The target was the peptide methionine sulfoxide reductase MsrB from Hyphomicrobiales: MPNPAPSPAAEGHGDAKVVKSESEWRSCLTPEQFRITREHGTERAFTGPYWDEKRAGLYSCVACGTPLFRSEAKYDSGTGWPSFFAPISPDSVVTHEDTSHGMRRIEVRCASCESHLGHVFPDGPAPTGLRFCLNGTALKLAPDDGDTRGA

The starting design was a 68-residue minibinder: PGPPTYSDKEYRKRLKIRKKYFERVYKKAEKALDDEDDDDKKKKLKAEMREAKRIVAFAERLLKYYAR

The predicted pose of the binder on its target:
């Protein structure tokens, strides 16, 4: 029987899925990107990219390139991970219960490729009250003015 | 990443407060839209309504995790 494949763009705007084999993901991601996005890893606080990033721009999924967060929603949470109070659209991310490590948290993944991004907590600032606390290694910043220095 | 700051009970409370706040924002904008004739002001009100509805929907999604 043929494998069911996601229908690209058949579900309207923003619904296309990116599906790759493990070996395909390994070929297009660095080992650390793979560990974080595909193996649910977490970078140590204050060690990854973007926790102190201030440039205006678009943060996309490092694995599939889907737009996820705008810099206008980014804020300094003091945690050592980049933090956002909202995604570009609620449909750009999906959530899952996470009971690993003796904690109960809500995991956030890219809706398009299911890459692990981090967690969301309802302890963030206005307007949403949400803190999307993400691994910077799972993101790629495209600055609005084209400045790509750092990251 | 990192541990939760607050208990599940406190997170439920925070989410309910935010949901109710944005339900009110939506209703106020809806009433203002009914009386508005200026196209630019209408666009702003409609955008406010869409954002409030999205925040309410996301809060409802998260509340399911803390109801258990």

The site spanned several strands and loops of the target. The binder's N-terminal loop lay against target W81, M103, R105 and C133, while its first helix followed the stretch from F121 to G129. Its second helix covered a largely nonpolar patch formed by target P90, I106, V120, L130 and F132, and reached the strand from T95 to E97.

All structures and outcomes here were computed, and no affinity was measured. Each candidate was made from, and compared with, the best design so far, called the incumbent. Mutations always refer to the binder, and residues numbered above 68 belong to the target.

## Candidate 1

With L15N + Y65L, the binder was predicted to bind far less readily, and the starting design stayed. Binder L15 had rested on target P122. Y65 had lain along T95, H96, E97 and I106, hydrogen bonding to that strand. Leucine has no hydroxyl for such bonds, and asparagine is a polar partner for proline. The candidate could not be placed reliably, so either loss may have mattered.

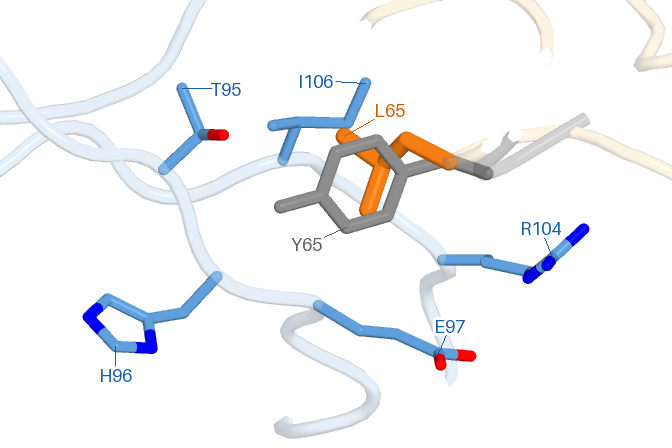
Y65L near target T95, H96, E97 and I106, with the variant laid onto the earlier pose, the old side chain gray, the new one orange and target residues blue. Each close-up shows one of several predicted models, with close polar atoms joined by dashes; the text counts only contacts that most of the models share.

## Candidate 2

P3Y + F58Y sharply reduced predicted affinity and was discarded. Binder P3 had only grazed the target, whereas Y3 met W81 and M103 and made a backbone hydrogen bond to R131. Y58 kept phenylalanine's contacts with target P90 and L130 but lost F132. Its added hydroxyl may have been unwelcome in that nonpolar patch.

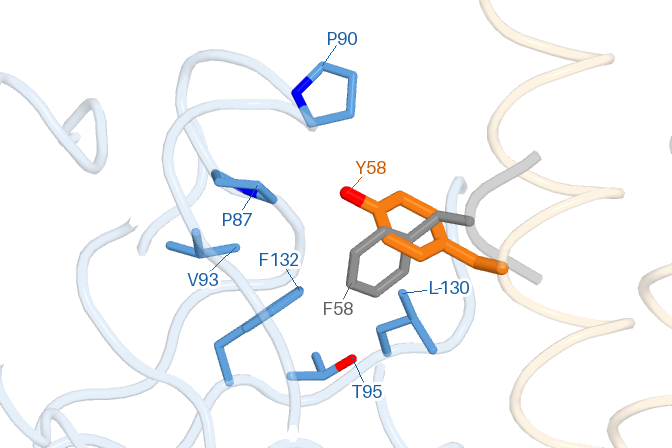
F58Y among target P90, V93, L130 and F132.

## Candidate 3

When the binder took P3Y + A47R, its modelled complex formed more readily, and it became the incumbent. Y3 again reached target W81, M103 and R131, and binder P1 gained contacts with H119 and N135. Position 47 made no lasting contact as either residue, although binder R54 gained a salt bridge to target D91. Since P3Y appeared in both this candidate and the previous one, F58Y was the likely cause of that earlier drop.

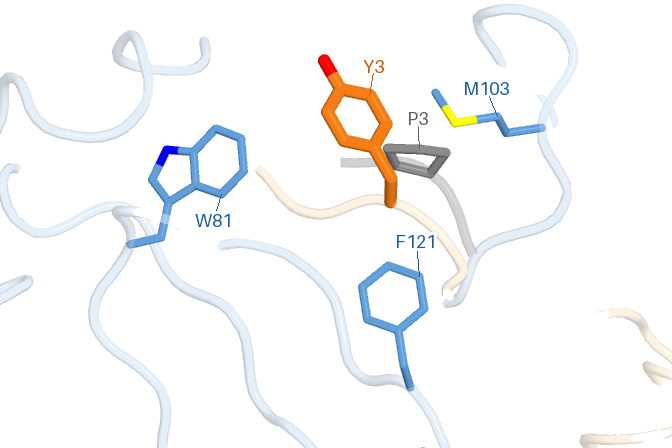
P3Y beside target W81, M103 and F121.

## Candidate 4

R54K + A59Y appeared to boost binding in the predictions, and both mutations were carried forward. K54 preserved arginine's contact with target P90 and its salt bridge to D91. Where A59 had made no steady contact, tyrosine reached target L130 and hydrogen bonded to the backbone of T128. That added reach was the more obvious explanation, though the mutations were not separated.

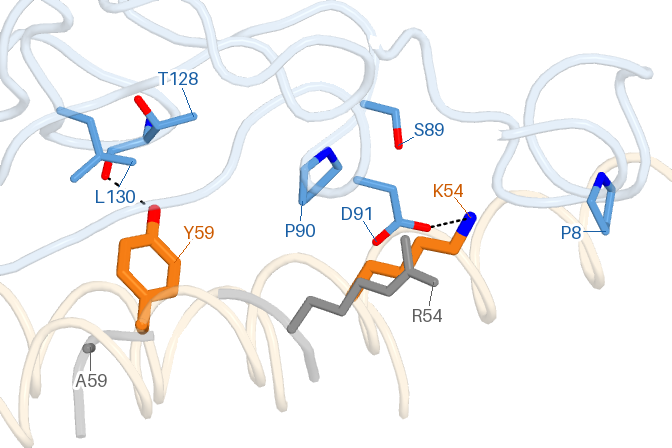
R54K and A59Y with target P90, D91, T128 and L130.

## Candidate 5

With F22S + L62Y in place, modelled binding was much worse, and the incumbent stood. Serine gave up the contacts of binder F22 with target P127 and T128. Y62 touched V120 and L130 as well as leucine's partner I106, while neighbouring binder F58 lost T95. The larger ring may have crowded the patch despite touching more of it.

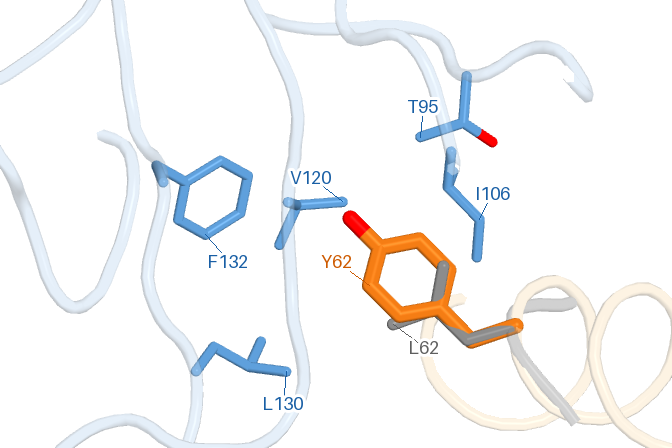
L62Y among target I106, V120, L130 and F132.

## Candidate 6

Carrying G2M + R14H, the binder was expected to bind less readily, so neither was kept. M2 retained glycine's backbone hydrogen bond to target R105 and spread over W81, G118, C133 and nearby residues. Binder P1, however, lost target T42, G118 and H119, suggesting that methionine competed for its space. H14 hydrogen bonded to the backbone of P122, which arginine had hardly reached.

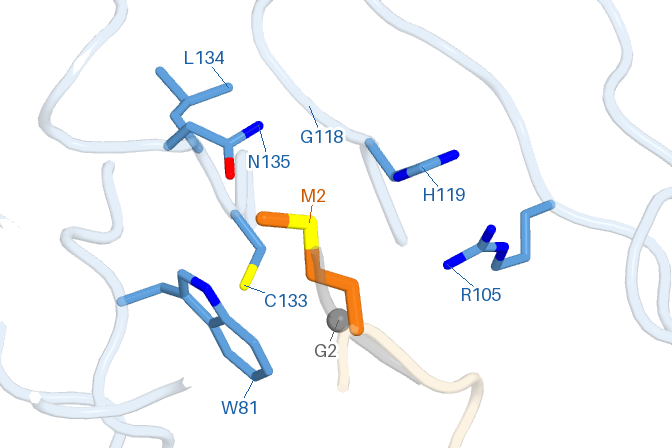
G2M near target W81, R105, G118, H119 and C133.

## Candidate 7

Y11H + Y59A lowered predicted affinity and was set aside. Binder Y11 had lain against target P122 and D123, hydrogen bonding to the aspartate, but the shorter histidine kept only P122. Returning position 59 to alanine removed the links to T128 and L130. Each helix thus lost a polar attachment, and either could have contributed.

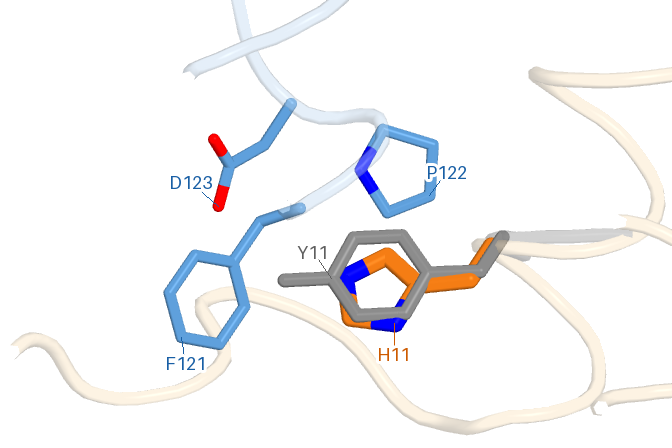
Y11H beside target F121, P122 and D123.

## Candidate 8

After R18Q + F22A, the computed complex formed about as readily, and the incumbent remained. Binder R18 had run along target A126, T128 and G129 and hydrogen bonded to the backbone of P127. Glutamine kept only T128, and A22 lost its hold on the loop. These contacts seemed dispensable, which made L62Y the stronger suspect in candidate 5.

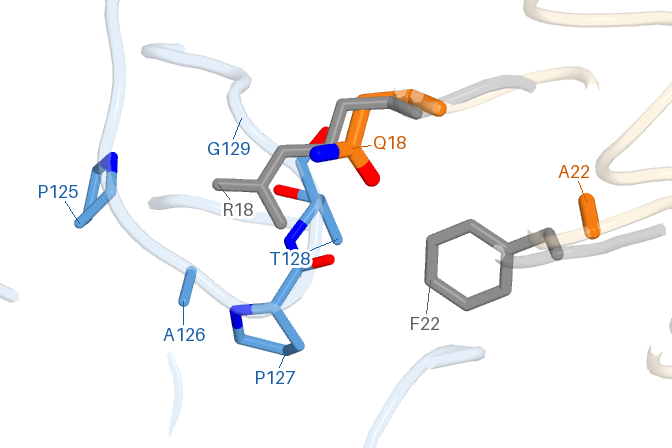
R18Q and F22A along the target loop from P125 to G129.

## Candidate 9

T5N + Y21F appeared neutral in the predictions and was not adopted. Asparagine preserved threonine's hydrogen bond to target D123 and lay closer against it, one small polar residue standing in for another. Binder Y21 had only brushed P127, so there was little to lose when F21 made no steady contact.

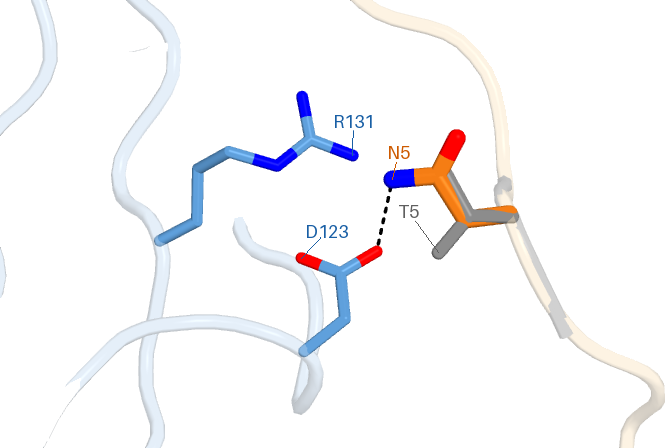
T5N near target D123 and R131.

## Candidate 10

With Y3V + F22Y in place, modelled binding was about the same, leaving the incumbent unchanged. V3 lost target W81 but kept M103 and the backbone hydrogen bond to R131. That bond, which proline cannot donate, may have mattered more than the ring. Y22 stayed against P127, trading the T128 contact for a hydrogen bond to the P127 backbone.

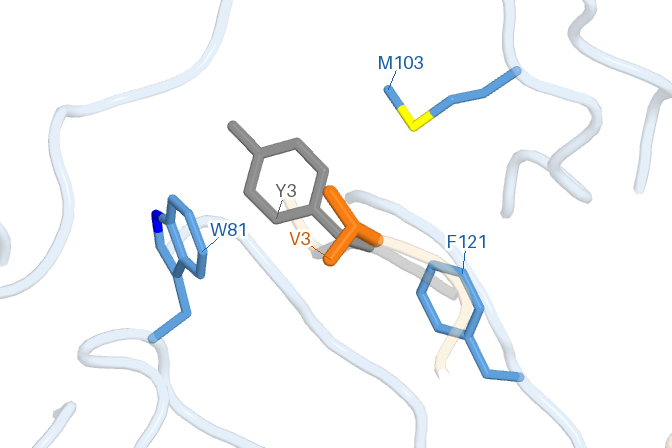
Y3V beside target W81, M103 and F121.

## Candidate 11

The binder bearing F58Y + Y66Q was predicted to bind far less readily and was dropped. In the incumbent, F58 had covered target T95, L130 and F132, while Y66 bridged I106 and P122. No dependable pose emerged from which to read new contacts. The result agreed with the earlier suspicion of F58Y, though losing the ring at 66 could also have hurt.

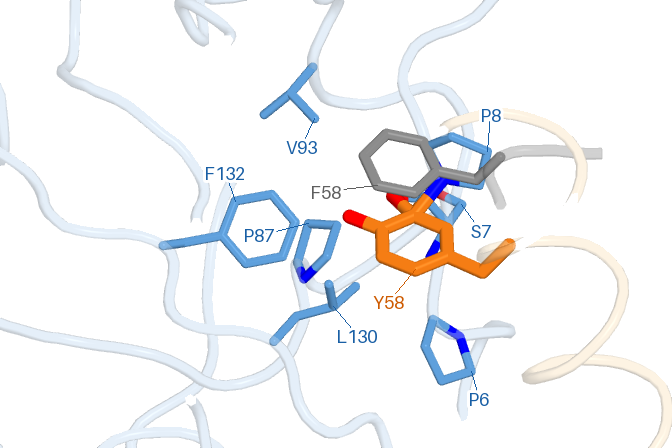
F58Y near target P87, V93, L130 and F132.

## Candidate 12

P4F + Y66R greatly reduced expected affinity, and the incumbent held. R66 abandoned tyrosine's partners, target I106 and P122, for R104, making a backbone hydrogen bond but bringing positive charges together. F4 kept F121 and exchanged R105 for P122, while binder Y3 lost W81 and M103. A disturbed loop, charge repulsion and lost nonpolar cover were all plausible causes.

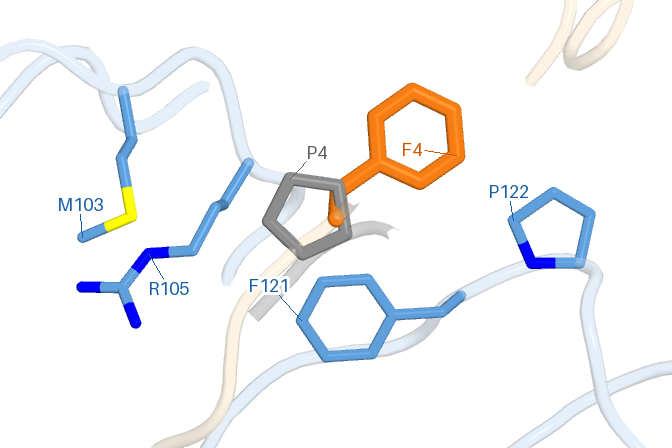
P4F among target M103, R105, F121 and P122.

## Candidate 13

When the binder underwent L15H + Y65Q, its complex was predicted to form much less readily, so it went no further. As in candidate 1, no trustworthy placement was found. Glutamine can hydrogen bond, but lacks the broad face that Y65 had laid along target T95 to E97 and I106. Histidine also replaced the nonpolar partner of P122, so the two positions could not be disentangled.

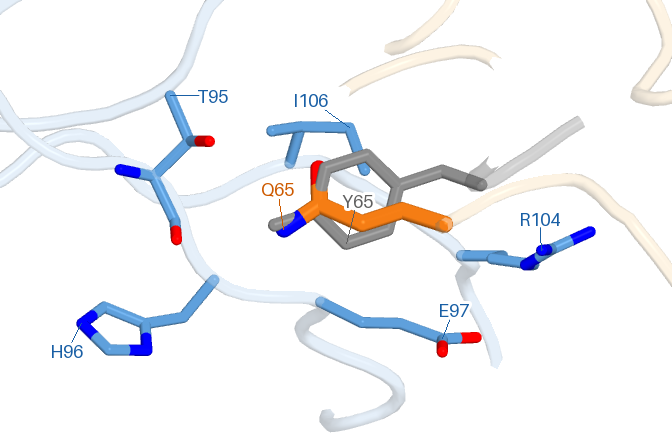
Y65Q near target T95, H96, E97, R104 and I106.

## Candidate 14

L15Q + L62F appeared to compromise computed binding severely and was rejected. Q15 still touched target P122, as leucine had. F62 extended beyond I106 to V120, F121, P122 and L130, while binder R18 and K54 lost contacts elsewhere. As with tyrosine, a ring at 62 may have shifted the helices, although a polar residue at 15 was again a competing explanation.

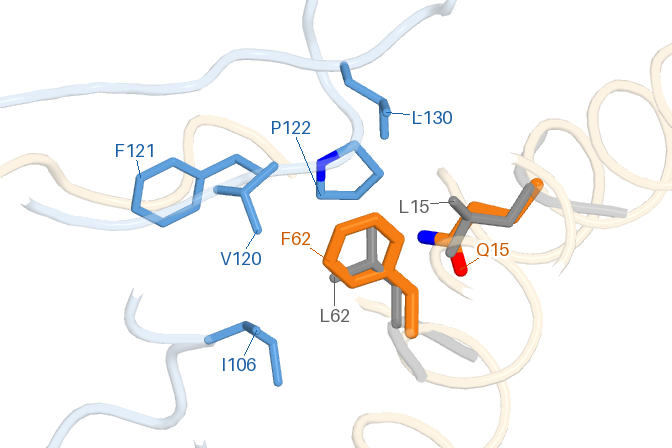
L62F and L15Q near target I106, V120, P122 and L130, with the old binder laid onto the new pose.

## Candidate 15

With T5R + I55Y in place, modelled binding improved, giving a new incumbent. Binder I55 had scarcely reached target P90, whereas tyrosine spanned P90 and T128, apparently filling room at the edge of the patch. R5 exchanged threonine's hydrogen bond to D123 for one to the backbone of S77. It also lay against D123 and R131, the latter an unfavorable like charge.

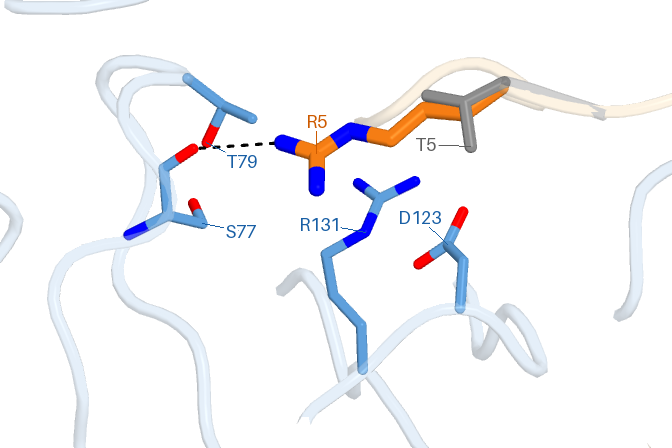
T5R among target S77, T79, D123 and R131.

## Candidate 16

Given Y11Q + F58Q, the binder was expected to bind far less readily, and neither mutation survived. Q11 kept target P122 but lost F121 and the hydrogen bond to D123. Q58 only skimmed P90 and T95, and left L130 and F132 altogether. Flexible amides probably made poor substitutes for rings on these surfaces.

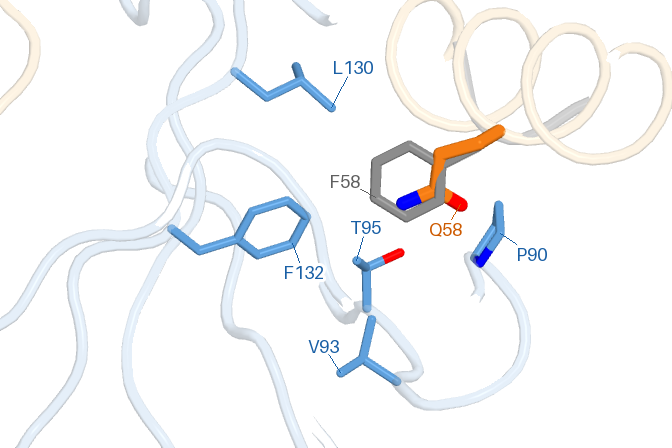
Q58 in place of F58, near target P90, T95, L130 and F132.

## Candidate 17

R5Q + R14E was neutral for predicted affinity and was not retained. Q5 kept target D123, losing both the S77 hydrogen bond and the proximity to R131. E14 settled against P122, which arginine had only grazed. Since R5 could apparently be spared, I55Y seemed the likelier source of the gain in candidate 15.

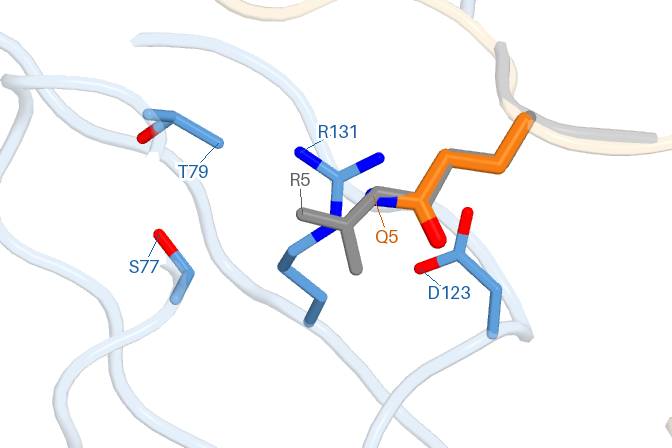
R5Q near target S77, T79, D123 and R131.

## Candidate 18

Following R18N + Y21I, the modelled complex formed about as readily, and the incumbent stayed. Asparagine replaced arginine's long contact with the target loop by a hydrogen bond to the backbone of T128. I21 lost tyrosine's marginal touch on P127. This end of the first helix again looked tolerant.

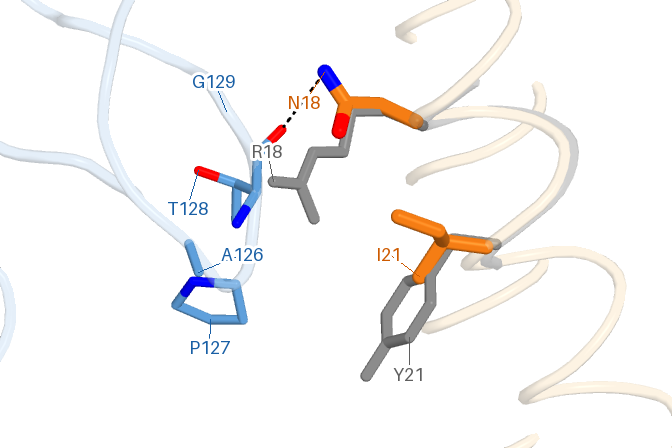
R18N and Y21I beside target A126, P127, T128 and G129.

## Candidate 19

Y3W + D8T appeared to leave predicted binding about level and was not taken up. W3 traded target W81 for H101, keeping M103 and the backbone hydrogen bond to R131. T8 gave up aspartate's salt bridge to R104. Unless the effects cancelled, neither that bridge nor the exact side chain at position 3 was critical.

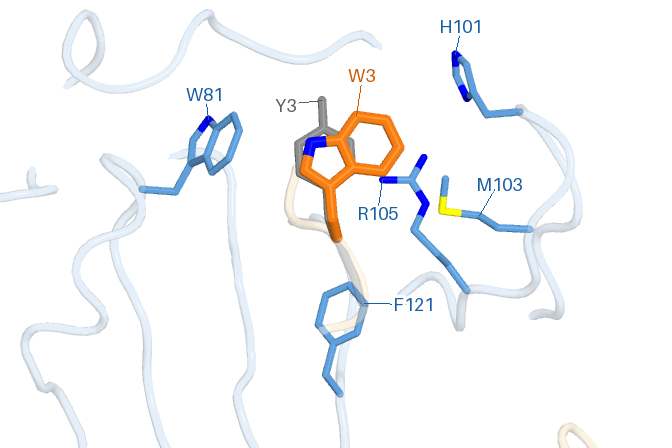
Y3W among target W81, H101, M103, R105 and F121.

## The resulting design

The overall best was candidate 15: PGYPRYSDKEYRKRLKIRKKYFERVYKKAEKALDDEDDDDKKKKLKREMREAKKYVAFYERLLKYYAR

It carried P3Y + T5R + A47R + R54K + I55Y + A59Y. Its interface was modelled with confidence, and its predicted binding was far better than that of the starting design.

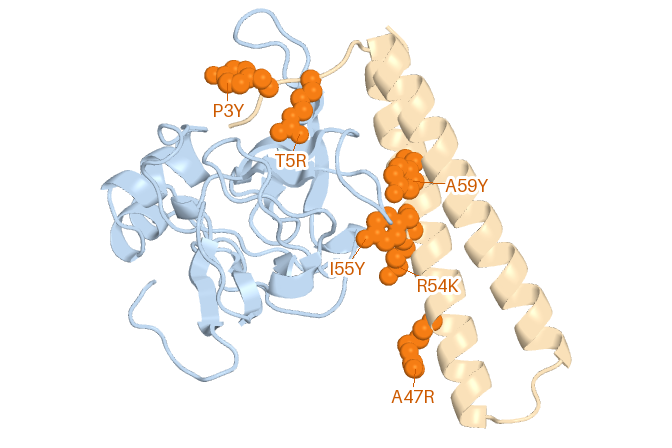
The final complex, with the target pale blue, the binder pale orange and side chains that differ from the start as orange spheres.

## What the target wanted

Because mutations came in pairs, these preferences remain inferences. The predictions favored a second helix with F58 over target L130 and F132, a compact leucine at 62 near I106 and V120, Y65 along the T95 strand, and Y66 across I106 and P122. They also favored tyrosines at 55 and 59, reaching T128 from the rim, with a positive residue at 54 facing D91 throughout.

On the first helix, the predictions favored Y11, whose ring and hydroxyl suited target P122 and D123, and nonpolar L15 against P122. In the N-terminal loop, they favored keeping G2 and P4, with a residue at 3 able to touch M103 and make the backbone bond to R131. Binder positions 5, 8, 14, 18, 21 and 22 each accepted substitutions with little predicted change.

The changes to avoid, on these predictions, were a hydroxyl or amide at 58, a ring at 62, loss of the tyrosines at 11, 65 or 66, polar residues at 15, and added bulk at 2 or 4. Extra contacts tended to accompany better predictions when they filled free space at the rim, and worse ones when they disturbed residues already well seated.